# Redesigning a minibinder against a Pricia sulfotransferase domain

The target was a sulfotransferase domain-containing protein from Pricia sp.

Target sequence: MILVLGTGRSGTSTIARLLHTELGVSMGTRFKDPDSANAKGYYEDLDFLEINTDPTLCCAHREQLIFNLFDIRKEPWGLKEPRIPYFWRIYKKYINHDTKIIIATRAPHLVVASMRRHYGWTEQVSLKLIQERHTGIGLLTRGSDSIKIDFTDQRTDGELIKILTNYIR

Starting binder: NDDDEEYKEFGRPALTFLLELLSESSGVDEDEVEEFKRIIEEDLEKFSVDELEKLLSRMMRPLSDPMD

Every structure and outcome here came from computational prediction, and none was measured in a lab.

## The binder's tail and the ends of helix 1

Round 1 made the binder changes E6Q, S25Y and D68E. E6 had a salt bridge to the target's R142, S25 hydrogen-bonded to its W121, and D68 paired with its K32 and R83 while sitting near the acidic E44. The changes were predicted to make the design bind worse. Those salt bridges and the hydrogen bond all vanished, while E68 stayed near E44. Lost polar anchors and unrelieved repulsion may both have contributed.

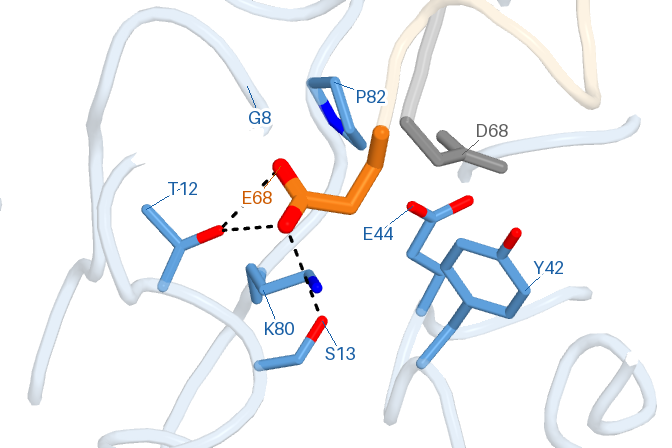
D68E near target Y42, E44 and K80, with the old side chain gray, the new one orange and target residues blue. In every panel, a dashed line is a polar contact in that particular model; the text follows the consensus of the predictions, so the two can differ.

Round 2 tried E24Q and D65T. E24 hydrogen-bonded to target T122, and D65 paired with target K32. With both made, recognition was expected to stay about the same. Q24 kept the same bonds, which an amide can make without a charge. T65 lost the salt bridge but also removed an acid near target D35, perhaps an even trade.

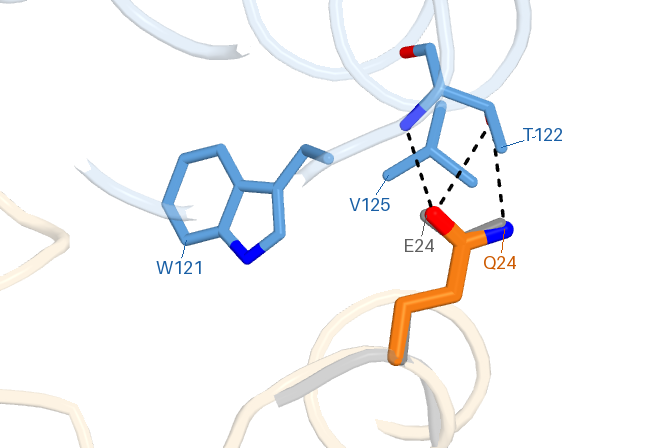
E24Q beside target W121, T122 and V125.

Round 3 combined S25M, S57Q and S64D. S25 bonded to target W121, S57 to target N52 and R62, and the S64 backbone to target K32 and R83. Against the running best, predicted binding was far weaker. No reliable pose emerged, so crowding from replacing small serines was only a guess.

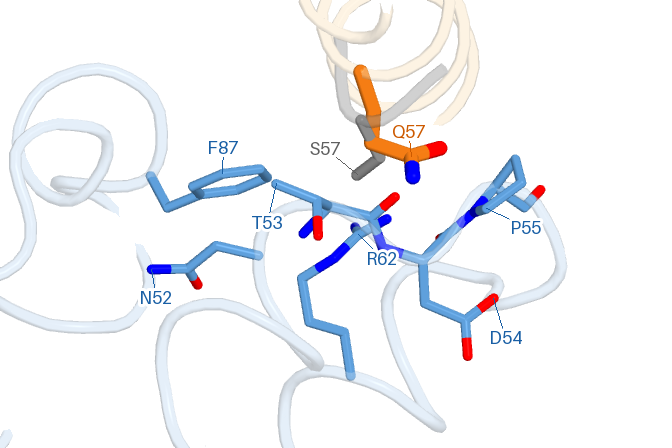
S57Q among target N52, T53, P55 and R62.

Round 4 tested E6L and E20Q, at helix 1 glutamates that paired with target R142 and K128, respectively. The modelled design bound worse. L6 lay against target W88 and L139, and Q20 hydrogen-bonded to K128, but these apparently did not make up for the salt bridges.

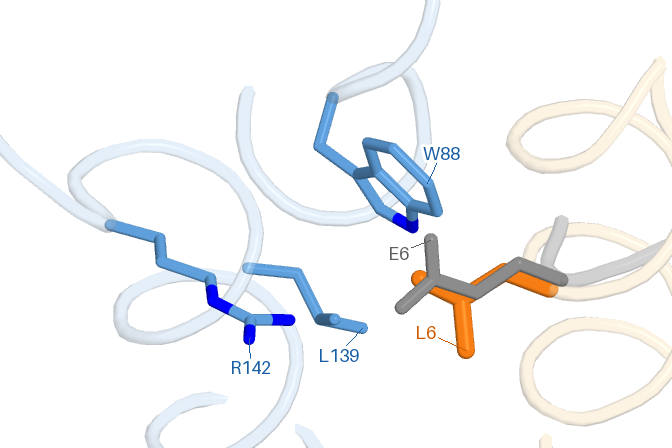
E6L with target W88, L139 and R142.

Round 5 brought L21A and D68Q. L21 rested on target W121 and V125, and D68 lay among target K32, Y42, E44 and R83. Recognition was predicted to improve, and this became the running best. A21 gained a backbone hydrogen bond to W121, while Q68 had no stable contact. A closer approach of helix 1, relief of repulsion from E44, or both could explain the gain.

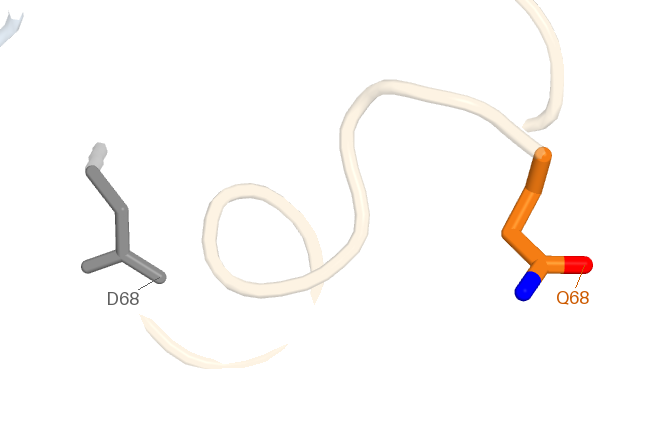
D68Q, with the old binder laid onto the new pose and no target residue near enough to draw.

## Helix 3 and the middle of helix 1

Round 6 made Y7W, S57D and M60L. Y7 bonded to the target's Y86 backbone and leaned on W88 and R89, S57 bonded to target N52 and R62, and M60 touched target R83, Y86 and F87. This was computed to be far weaker than the running best. With no trustworthy pose, the cause stayed unclear, though a bulkier ring or an acid near target D54 might have fitted poorly.

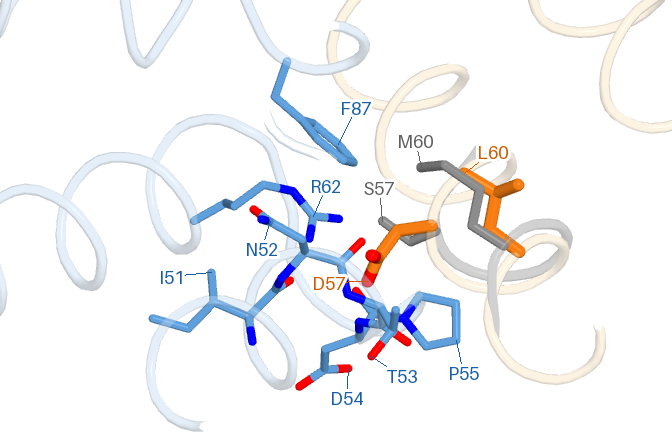
S57D and M60L, laid onto the earlier design's pose, near target D54, R62 and F87.

Round 7 paired A14S with F17V. A14 sat against target Y86 and E132, and F17 against target K128 and E132. The pair was predicted to make binding far worse, and the complex could not be placed with confidence. Serine and valine both favor helices less than the residues they replaced, so helix 1 may have suffered.

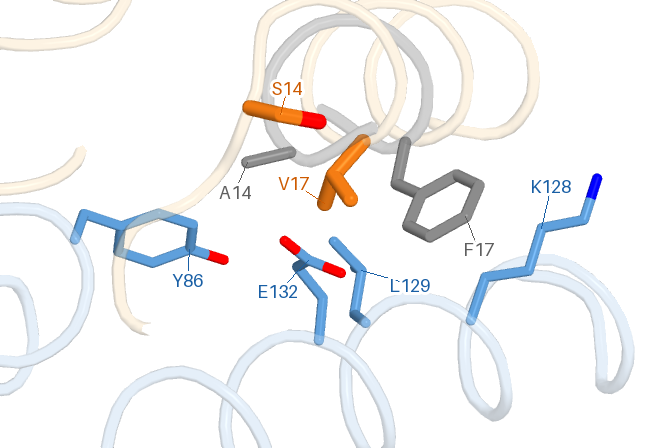
A14S and F17V, laid onto the earlier design's pose, facing target Y86, K128 and E132.

Round 8 tried S57A, M60L and P66K. S57 bonded to target N52 and R62, M60 lay on target R83, Y86 and F87, and P66 touched target Y119. Recognition was expected to improve, and all three joined L21A and D68Q in the running best. A57 touched only target T53, L60 kept methionine's partners, and K66 also reached target W121. Small, helix-friendly alanine plausibly suited this spot despite the lost hydrogen bonds, though no change could be credited alone.

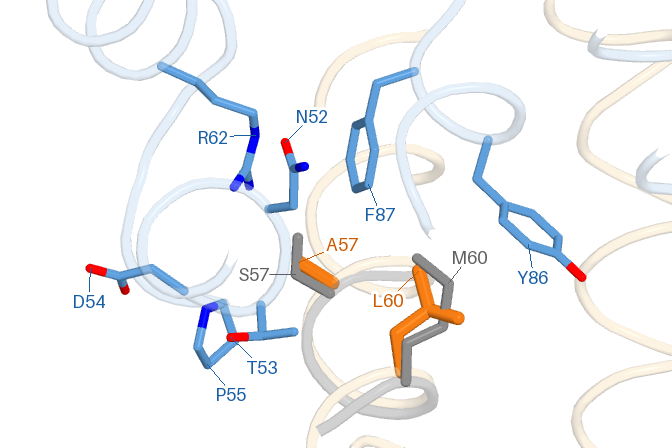
S57A and M60L with target T53, R62, Y86 and F87.

Round 9 tested F17I, A57D and K66R. F17 touched target K128 and E132, A57 target T53, and K66 target Y119 and W121. Compared with the running best, modelled binding was weaker. I17 added target L129, R66 kept lysine's partners, and D57 formed a salt bridge to target R62. It also pressed against target D54, so confining a charge there may have cost more than the bridge returned.

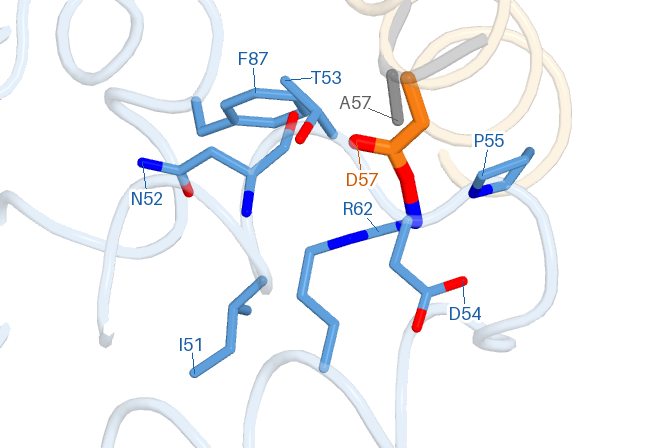
A57D near target D54, R62 and F87.

Round 10 introduced F10P and L60I. F10 nestled among target Y86, W88, E132, T135, G136 and L139, while L60 lay on target R83, Y86 and F87. The changes were predicted to make the design bind far worse, with no dependable pose. Proline removed the ring and probably distorted helix 1, although branched isoleucine may have hurt too.

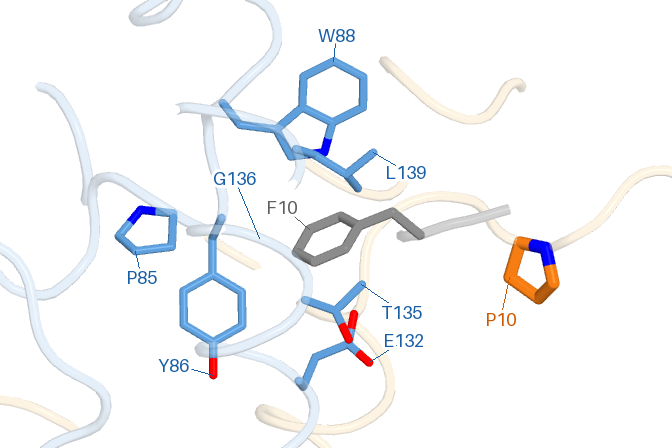
F10P, laid onto the earlier design's pose, by target Y86, W88 and L139.

Round 11 combined E24M, L56K and Q68E. E24 bonded to target T122, and L56 grazed target Y86 and F87. In the running best, Q68 now bonded to target E44 and the R9 backbone. Recognition was expected to deteriorate. M24 lost the T122 bonds, and K56 bonded to the Y86 backbone as binder Y7 let go of it. E68 gained a salt bridge to target K80 but put an acid beside E44 again. The displaced bonds and that repulsion likely outweighed the gains.

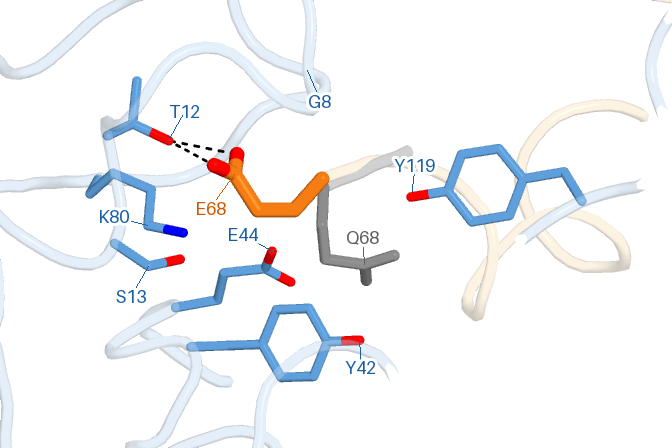
Q68E among target T12, Y42, E44 and K80.

Round 12 made F17W, A57S and L63F. F17 rested on target K128 and E132, A57 on target T53, and L63 just brushed target R83 and W121. Predicted binding was weaker than for the running best. W17 kept the same partners, S57 regained its bonds to target N52 and R62, and F63 met W121. Meanwhile binder D65 lost target K32 and K66 lost W121, suggesting that the tail had been disturbed.

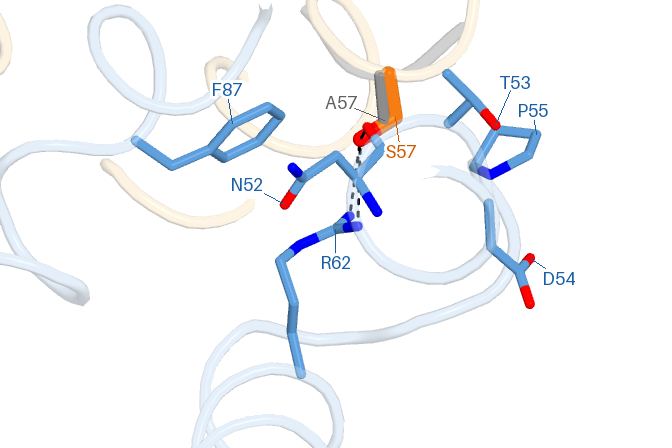
A57S with target N52, T53, P55 and R62.

## Around the target's Y86 to R89 stretch

Round 13 tried Y7F and F17A. Y7 bonded to the target's Y86 backbone and lay on W88 and R89, while F17 touched target K128 and E132. The modelled design bound about the same, so neither change was kept. F7 retained W88 and R89, and A17 still reached K128. Both the hydroxyl at 7 and the ring at 17 seemed dispensable.

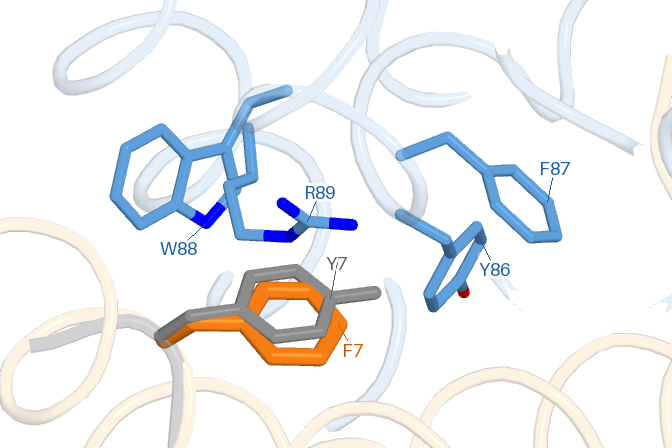
Y7F beside target Y86, W88 and R89.

Round 14 tested E6Y, D50S and A57I. E6 paired with target R142, D50 touched target C58 and bonded to the C59 backbone, and A57 met target T53. Recognition was predicted to deteriorate sharply. Y6 traded its salt bridge for a bond to the target's Y86 backbone, and S50 hardly reached C59. I57 touched much of target N52 to P55, plus R62 and F87, while binder K54 lost target L57 and C58. The larger side chain may have levered helix 3 away, on top of the lost polar anchors.

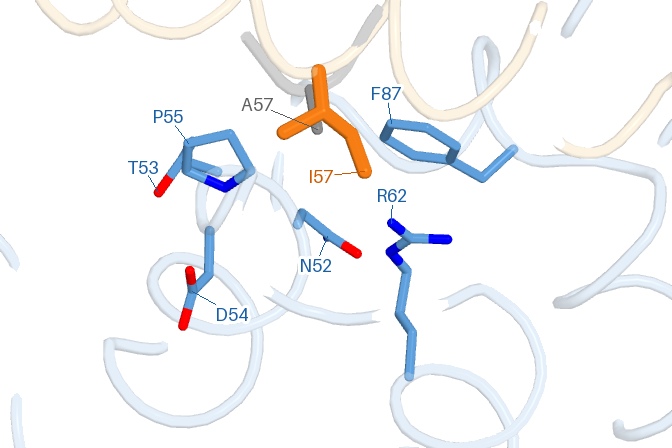
A57I among target N52, T53, D54, P55, R62 and F87.

Round 15 paired Y7F with E53T. Y7 held the target's Y86 backbone, and E53 had salt bridges to target R62 and R89. Computed binding was roughly equivalent to the running best. F7 stayed on W88 and R89, and T53 nestled against target C59, R62 and F87. Binder D4 picked up R89 and D3 picked up target R142, which may have compensated.

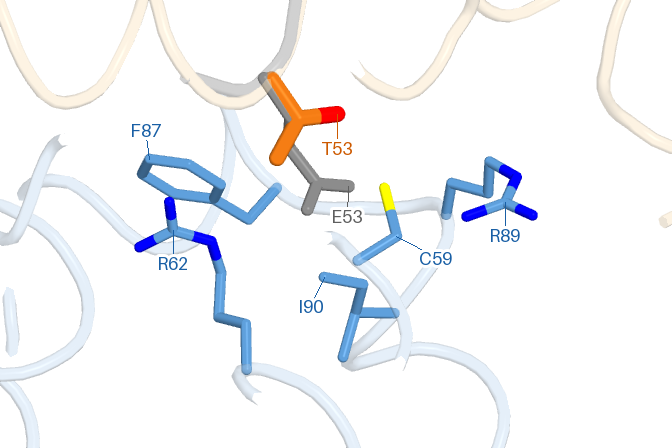
E53T with target C59, R62, F87 and R89.

Round 16 brought A14L, E53K and L60A. A14 faced target Y86 and E132, E53 paired with target R62 and R89, and L60 covered target R83, Y86 and F87. The set was predicted to make binding far worse and gave no credible pose. Crowding at 14, a lysine facing arginines and a cavity at 60 were all plausible causes.

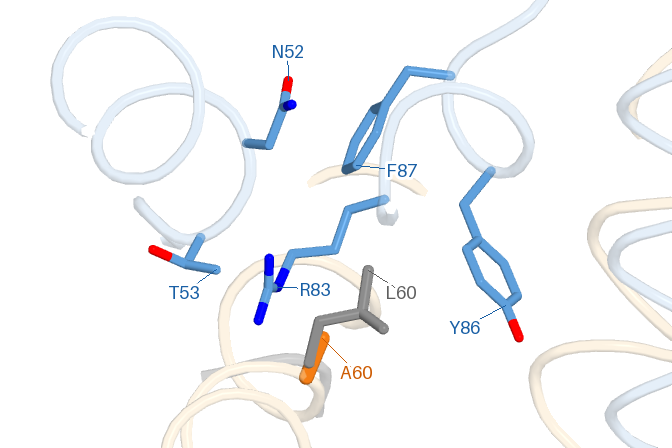
L60A, laid onto the earlier design's pose, near target R83, Y86 and F87.

Round 17 made F10L and L18W. F10 spanned the target patch from Y86 and W88 to L139, and L18 touched target Y86. Recognition was expected to deteriorate greatly. L10 reached only L139. W18 bonded to Y86 and touched target W121 and L129, but binder L60 lost target F87. Leucine probably underfilled the patch, and tryptophan's bulk may have shifted the interface.

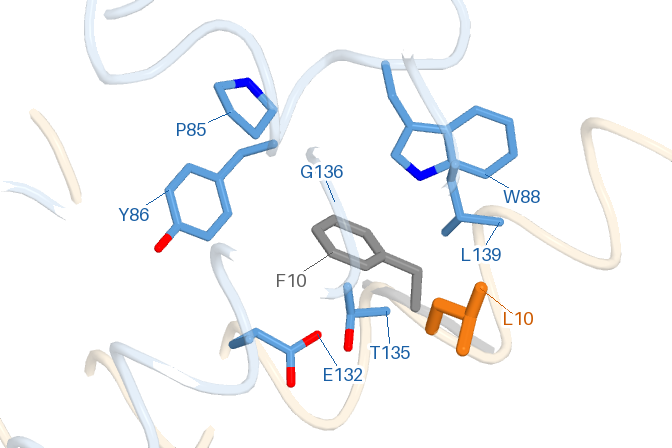
F10L by target Y86, W88, T135, G136 and L139.

Round 18 combined E53T and L56M. E53 paired with target R62 and R89, and L56 skimmed target Y86 and F87. Modelled binding was about level with the running best. M56 settled onto both rings, and binder D4 again took over R89, so the gains and losses seemed to cancel.

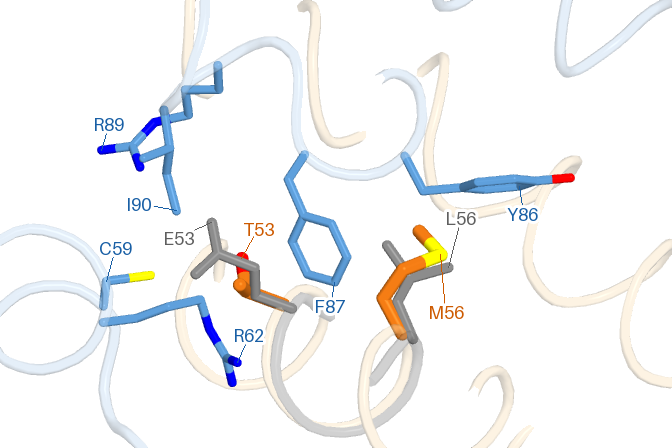
E53T and L56M with target R62, Y86, F87 and R89.

## The interface as a whole

The best design overall came from round 8 and carried L21A, S57A, M60L, P66K and D68Q. Its interface was modelled with confidence, and it was predicted to bind better than the start.

Final binder: NDDDEEYKEFGRPALTFLLEALSESSGVDEDEVEEFKRIIEEDLEKFSVDELEKLLARMLRPLSDKMQ

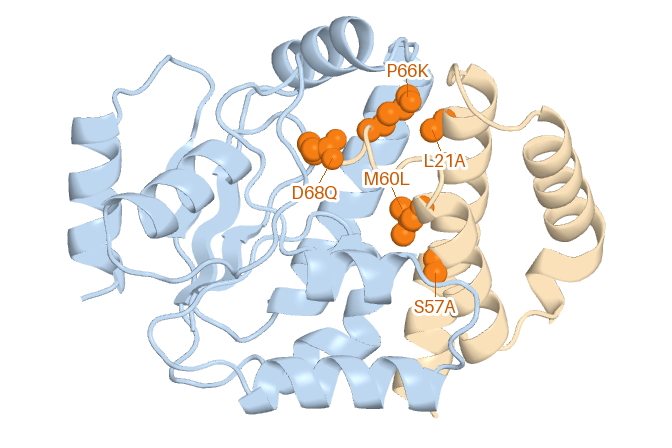
The final complex, with the target pale blue, the binder pale orange and side chains that differ from the start as orange spheres.

Since the changes always came in groups, preferences at single positions remain inferences. The predictions favored nonpolar cover for the target's Y86, F87 and W88: phenylalanine at binder position 10, an aromatic ring at 7 and leucine at 60. They favored alanine at 14, 21 and 57, where the helices seemed to need a close approach.

Around that core, they favored glutamates at binder 6 and 20 for target R142 and K128, and hydrogen-bonding side chains at 24, 25 and 50 for target T122, W121 and C59. In the tail, lysine at 66 and neutral glutamine at 68 belonged to the best combination. Phenylalanine at 7, alanine at 17 and threonine at 53 were tolerated.

The combinations to avoid, by these predictions, shrank or kinked position 10, put bulk or charge at 57, set lysine at 53 against the target's arginines, or placed glutamate at 68 beside target E44.